How can a small protein grip a surface that mixes greasy helical side chains with charged loops and exposed backbone? This site on phosphoheptose isomerase from Hydrogenophilus poses that problem: covering its nonpolar parts also takes water away from polar groups, which then need new partners.

Target sequence: MDLIEALSDRFAFQQSLYRETVDALAPPLAAAAEILAQTVLSGHRLWIVSGPGTHYLAAHFTERLWYGLERERPPFAAVHLPAATTPPHGQPLDVLAQPGDCVMILLGHEPSETIRAAMRTALEAGSPLIVIGHDPDEHIWSQLRGGDVPVALPELPPAQQDELLLFLLNALTETWEQLLFGELV

Starting minibinder, 66 residues: SKYRVVYFRKGGERRIRVEVRPDSKLTDEDLRRIRYVIYAYVKHYGLPEESVEKALERLEELEEER

This is the structural model for those sequences.
């Protein structure tokens, strides 16, 4: 077994993944950045509902929105709501979100009933909706409205989905920052 | 980008400046975003009055050029 060769193959896989997905993922990320900009311009906030396996990535994303990724700037009004595995408690969105707030849903490794319930809540409230993840059944995408943003990830092992998701969330933060505040140079 | 709102520190004071790329045509949406960013910096950081006045004056000039 050659460990360096195995690691090199892993690096090569990651490079190919980014090249193969950019045309499918960059346009919806740009659309998401526009929705985030409209959210703050209208005085509303972003609710981030994370599915199982993605809670730490959502928390990291939320902190970057608060404190900045590359520049010192005012905080973005964002709140992270990790989805419970079991849905006996009701949906926090029902009582926290206001009309006009944006909802971002991270599907997680296995979309749960809690995640589906949060999506229904956002749809019923008419909230702009950004959904990021992989849905093998494609059912989630057909529920989205013309102004919502589907960010459909390819089928990947969970760890590799997490790595791609982190990259996309950082890229989204940077894109949103550049859209409102201008390029850093 | 057609514009940027530059945030910087001078002598420990937090300041902003609005910069626009030469020959850019700013839309109503661009101007709304610039206005938001100026007030967001003012609200969150507390800027010297002269820095705020200069940024708002620049915004008014850009609005008139439309």
């Amino acid at each position: 077994m050659d460990l360096i060769e195995a690691l090199s193959d892993r690096f090569a896989f990651q490079q190919s993944l980014y090249r193969e997905t950019v045309d499918a993922l960059a346009p919806p990320l740009a659309a998401a950045a526009e929705i985030l900009a409209q959210t703050v311009l209208s005085g509303h906030r972003l609710w981030i509902v994370s599915g199982p396996g993605t809670h730490y990535l959502a928390a990291h994303f939320t902190e970057r929105l608060w404190y900045g990724l590359e520049r010192e700037r005012p905080p973005f009004a964002a709140v992270h709501l990790p989805a419970a595995t079991t849905p006996p408690h009701g949906q926090p969105l029902d009582v926290l979100a206001q009309p006009g707030d944006c909802v971002m849903i991270l599907l997680g490794h296995e979309p749960s009933e809690t995640i589906r319930a949060a999506m229904r809540t956002a749809l019923e409230a008419g909230s702009p909706l950004i959904v990021i993840g992989h849905d093998p059944d494609e059912h989630i995408w057909s529920q989205l409205r013309g102004g919502d943003v589907p960010v459909a990830l390819p089928e990947l092992p969970p760890a590799q989905q997490d790595e791609l998701l982190l990259f996309l969330l950082n890229a989204l933060t940077e894109t949103w920052e550049q859209l409102l505040f201008g390029e850093l140079v | 980008s057609k514009y940027r709102v530059v945030y910087f520190r001078k002598g420990g004071e937090r300041r902003i400046r609005v910069e626009v790329r030469p020959d850019s045509k700013l839309t109503d949406e661009d101007l709304r975003r610039i206005r938001y960013v100026i007030y967001a910096y003012v609200k969150h950081y507390g800027l010297p009055e002269e820095s705020v006045e200069k940024a708002l004056e620049r915004l008014e000039e850009l609005e008139e050029e439309r």

All structures and binding outcomes here come from computation, and none has been measured. Each variant mutates the current lead, at first the starting binder, and replaces it only if predicted to be better.

## Position 4

Q: Binder R4, on the first strand, lies against target G182 and V185. Would binding be better or worse after R to E at position 4?

A: Far better, by prediction, and this becomes the current lead. E4 forms a salt bridge with target R71 and a hydrogen bond to the backbone of target L184, while binder S1 and Y3 gain bonds to the backbone of target E183. Reversing the charge near R71 probably helps seat the strand.

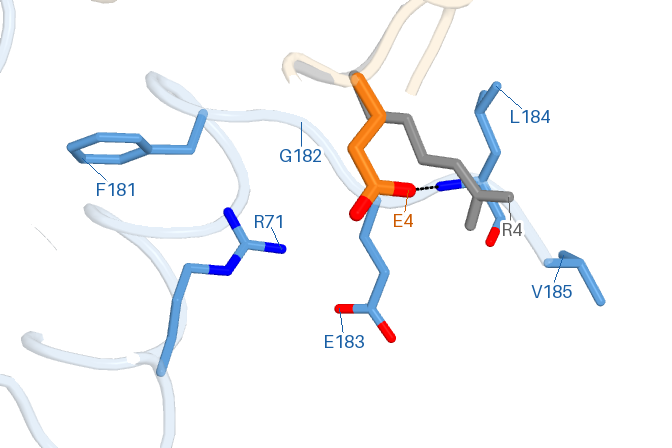
R to E at position 4, with the old side chain gray, the new one orange, and target R71 and F181 through V185 blue. Each close-up shows one of several predicted models, with close polar atoms joined by dashes; the text follows the consensus of the predictions, so the two can differ.

## Positions 1 and 44

Q: Binder S1, in a loop, bonds to the backbone of target E183, and helical H44 rests on target P74 and P75. Is S to H at position 1 with H to F at position 44 a gain or a loss?

A: Seemingly a loss in predicted binding. H1 touches target Q178 and E183 without that bond, F44 keeps the proline contacts, and binder Y3 stops packing against target L180. Neither mutation can be blamed separately.

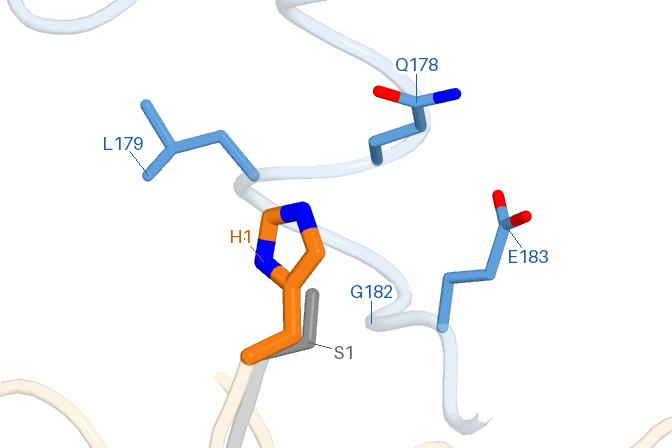
S to H at position 1, near target Q178 and E183.

## Position 3

Q: Binder Y3, on the first strand, leans on target L180 and bonds to the backbones of target L179, L180 and E183. What would Y to W at position 3 do to binding?

A: It is predicted to weaken it greatly. W3 keeps the E183 bond but lies against target F181 and G182. Tryptophan lacks tyrosine's hydroxyl, and its larger ring may fit poorly in these surroundings.

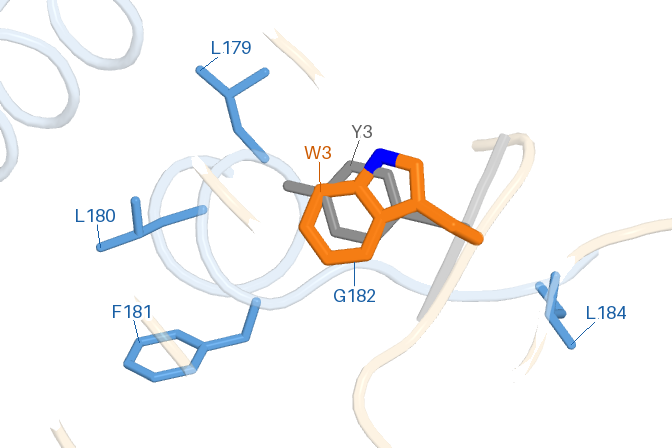
Y to W at position 3, beside target L179 through G182.

## Position 45

Q: Binder Y45, in a loop, contacts target E72 and R73 and bonds to the latter's backbone. Is Y to V at position 45 harmful or helpful?

A: Harmful, the prediction says. V45 makes no lasting target contact, probably because it is too short, and the bridge from binder E4 to target R71 also disappears.

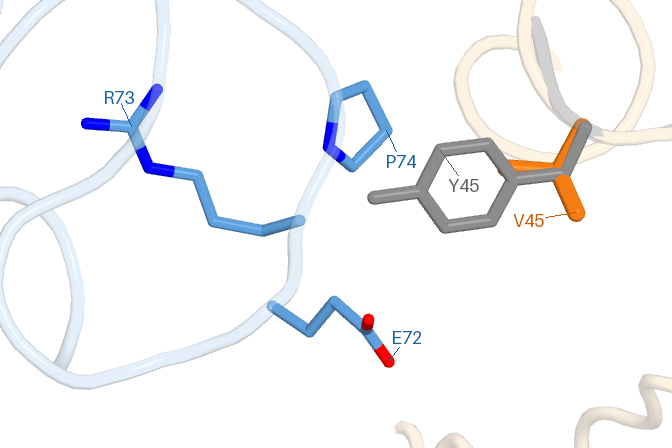
Y to V at position 45, with target E72, R73 and P74.

## Position 36

Q: Binder Y36, on the helix, covers target V40, L41 and L180. Is Y to W at position 36 a help, a hindrance or neither?

A: Neither, really: predicted binding is similar, so Y36 stays. W36 covers the same residues and adds a bond to the backbone of target V40. Either ring seems adequate for this greasy patch.

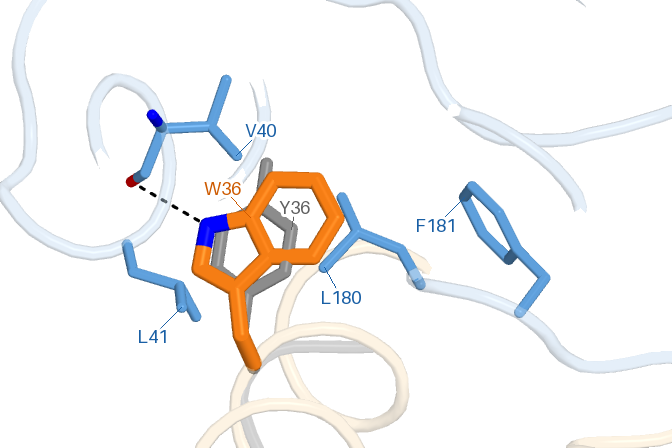
Y to W at position 36, with target V40, L41 and L180.

## Position 19

Q: Binder E19, on the second strand, only grazes target L184. What consequence does E to M at position 19 have?

A: Predicted binding becomes much weaker. M19 also just brushes L184, so the contacts do not explain the drop.

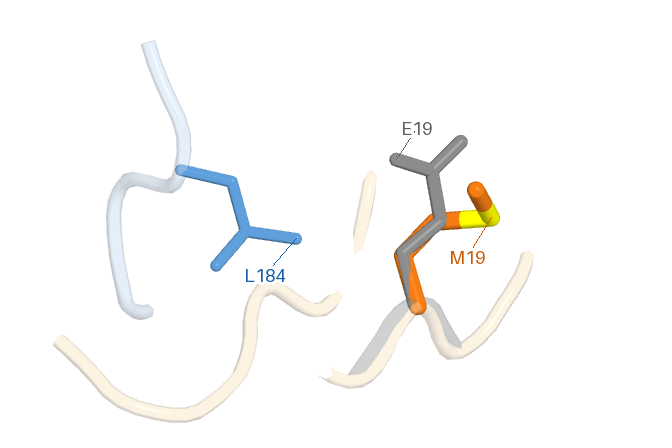
E to M at position 19, near target L184.

## Position 7

Q: Binder Y7, on the first strand, rests against target E72. Would binding be better or worse after Y to F at position 7?

A: Neither; it is expected to be similar, and Y7 stays. F7 keeps the contact, suggesting that the hydroxyl adds little.

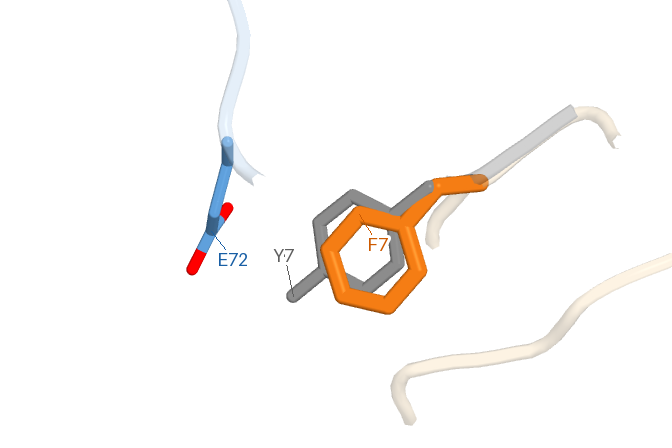
Y to F at position 7, beside target E72.

## Position 37

Q: Binder V37, on the helix, meets target L180 and F181. Is V to I at position 37 a gain or a loss?

A: A large predicted loss. I37 touches both, but binder Y3 loses its packing with target L180 and its bond to target L179, and binder E4 loses its salt bridge. The added methyl group may crowd a snug region.

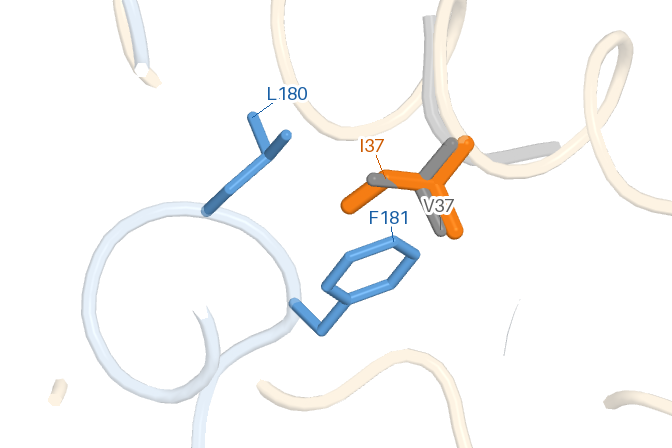
V to I at position 37, with target L180 and F181.

## Positions 1 and 5

Q: Binder S1 touches target G182 and E183, and V5, on the first strand, pairs backbones with target F181. What would S to D at position 1 with V to I at position 5 do?

A: They are expected to weaken binding sharply. D1 pairs backbones with target E183 and I5 keeps its pairing, but binder E4 loses its bridge and binder R21 leaves target L184. Repulsion from E183 or extra bulk at position 5 could be responsible.

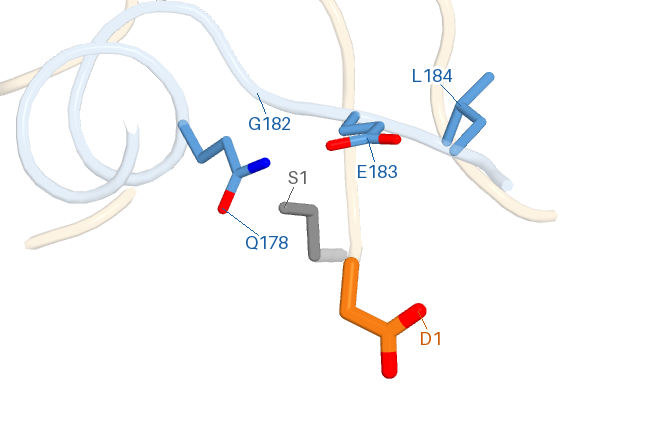
S to D at position 1, near target G182, E183 and L184.

## Position 45 revisited

Q: Binder Y45 reaches target E72 and R73. Is Y to Q at position 45 harmful or helpful?

A: Very harmful to modelled binding. Although glutamine can form hydrogen bonds, Q45 finds no stable hold on the target. Both replacements suggest that tyrosine's long, rigid shape helps it reach this loop.

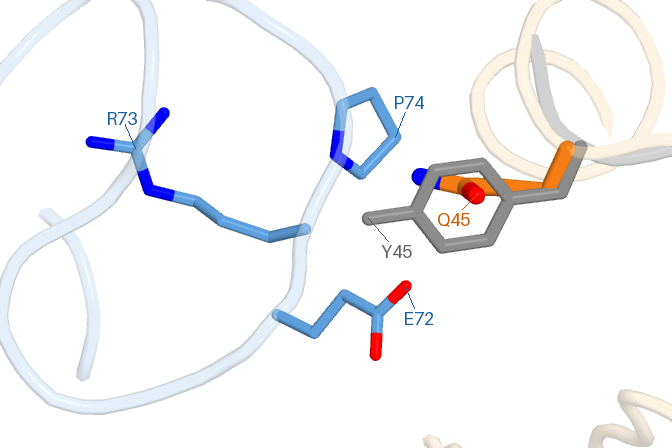
Y to Q at position 45, with target E72, R73 and P74.

## Position 19 revisited

Q: Binder E19 scarcely reaches target L184. What is the verdict on E to D at position 19: help, hindrance or neither?

A: Neither, as computed, so E19 stays. D19 has the same marginal contact. Set beside methionine, this hints that negative charge matters here. Binder E4 loses its salt bridge too, so that loss alone need not be costly.

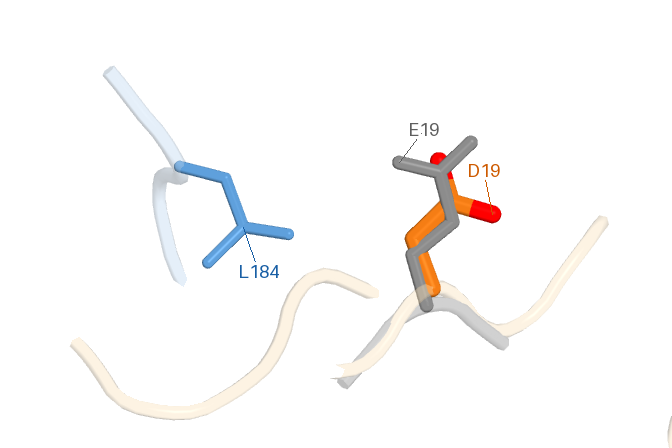
E to D at position 19, near target L184.

## Positions 3 and 37

Q: Binder Y3 and V37 both touch target L180, and V37 also meets target F181. What consequence does Y to W at position 3 with V to A at position 37 have?

A: Predicted binding becomes stronger, and both mutations join E4 in the current lead. W3 spans target L180, F181 and G182, while A37 touches only F181. The same tryptophan fares badly with V37 present, so alanine probably makes room for it. Alanine without the tryptophan is untested.

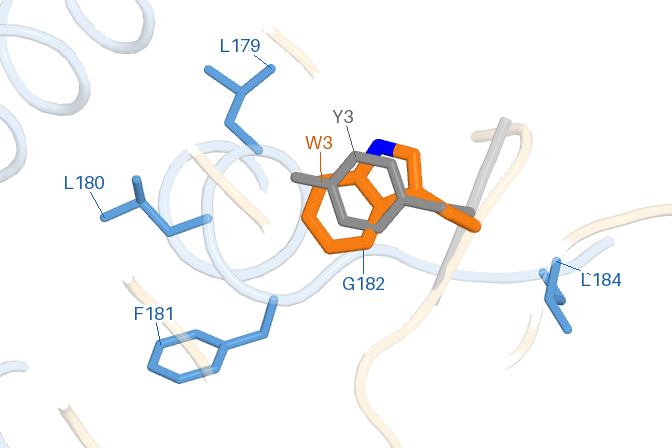
Y to W at position 3, beside target L179 through G182.

## Glutamine at position 4

Q: Binder E4 bridges to target R71 and bonds to the backbone of target L184. What would E to Q at position 4 do to binding?

A: Weaken it, according to the prediction. Q4 keeps the backbone bond but loses the salt bridge. Since the two side chains are similar in shape, charge is the likely difference.

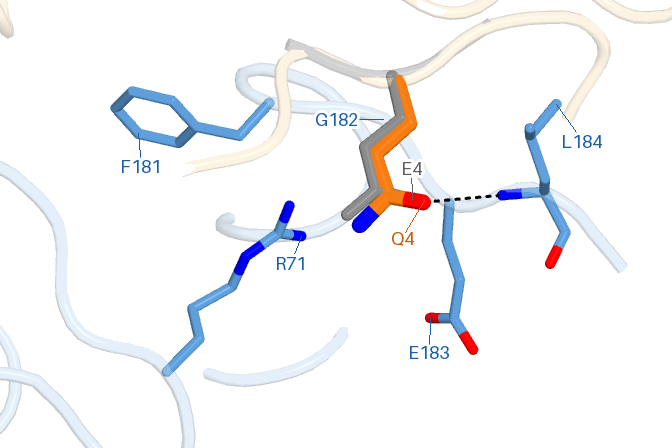
E to Q at position 4, with target R71 and F181 through L184.

## Asparagine at position 4

Q: Besides those bonds, binder E4 lies along target G182 and E183. Is E to N at position 4 harmful or helpful?

A: Apparently harmful to predicted binding. N4 keeps that packing and hydrogen-bonds to target R71, but loses the bond to target L184. A shorter, neutral amide seems an incomplete substitute for glutamate.

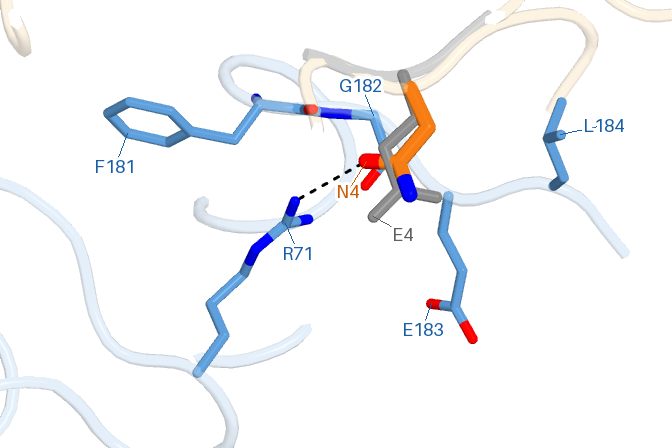
E to N at position 4, with target R71 and F181 through L184.

## Position 40

Q: Binder A40, on the helix, touches target P74 and F181. Is A to Q at position 40 a help, a hindrance or neither?

A: A predicted help, and the current lead takes it on. Q40 touches only target P74, so its contacts leave the gain unexplained.

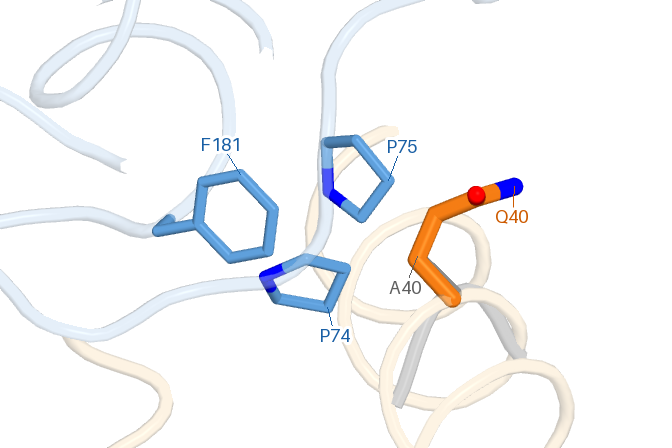
A to Q at position 40, with target P74, P75 and F181.

## What the target wants

The best design overall carries W3, E4, A37 and Q40, and is predicted to bind far better than the start, with a confidently modelled interface.

Final sequence: SKWEVVYFRKGGERRIRVEVRPDSKLTDEDLRRIRYAIYQYVKHYGLPEESVEKALERLEELEEER

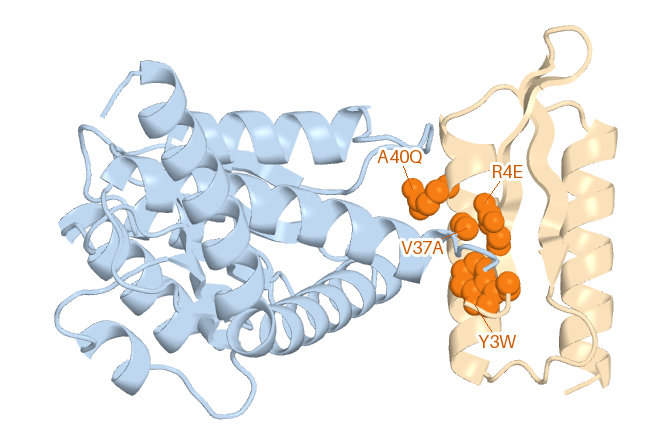
The final complex, with the target pale blue, the binder pale orange, and side chains that differ from the start as orange spheres.

The predictions favor a binder strand whose positions 3 and 5 pair backbones with target E183 and F181, with glutamate at position 4 facing target R71. Over target L180 and F181, they favor balanced bulk: tryptophan at binder position 3 together with alanine at 37. Along the target loop from E72 to P75, they prefer glutamine at binder position 40 and tyrosine at 45. Either tested aromatic serves at positions 7 and 36, and either acid at 19.

They disfavor arginine or neutral amides at binder position 4, methionine at 19, and valine or glutamine at 45, along with both double mutations that replace S1. They also warn against enlarging position 3 or 37 on its own, probably because the two share limited space.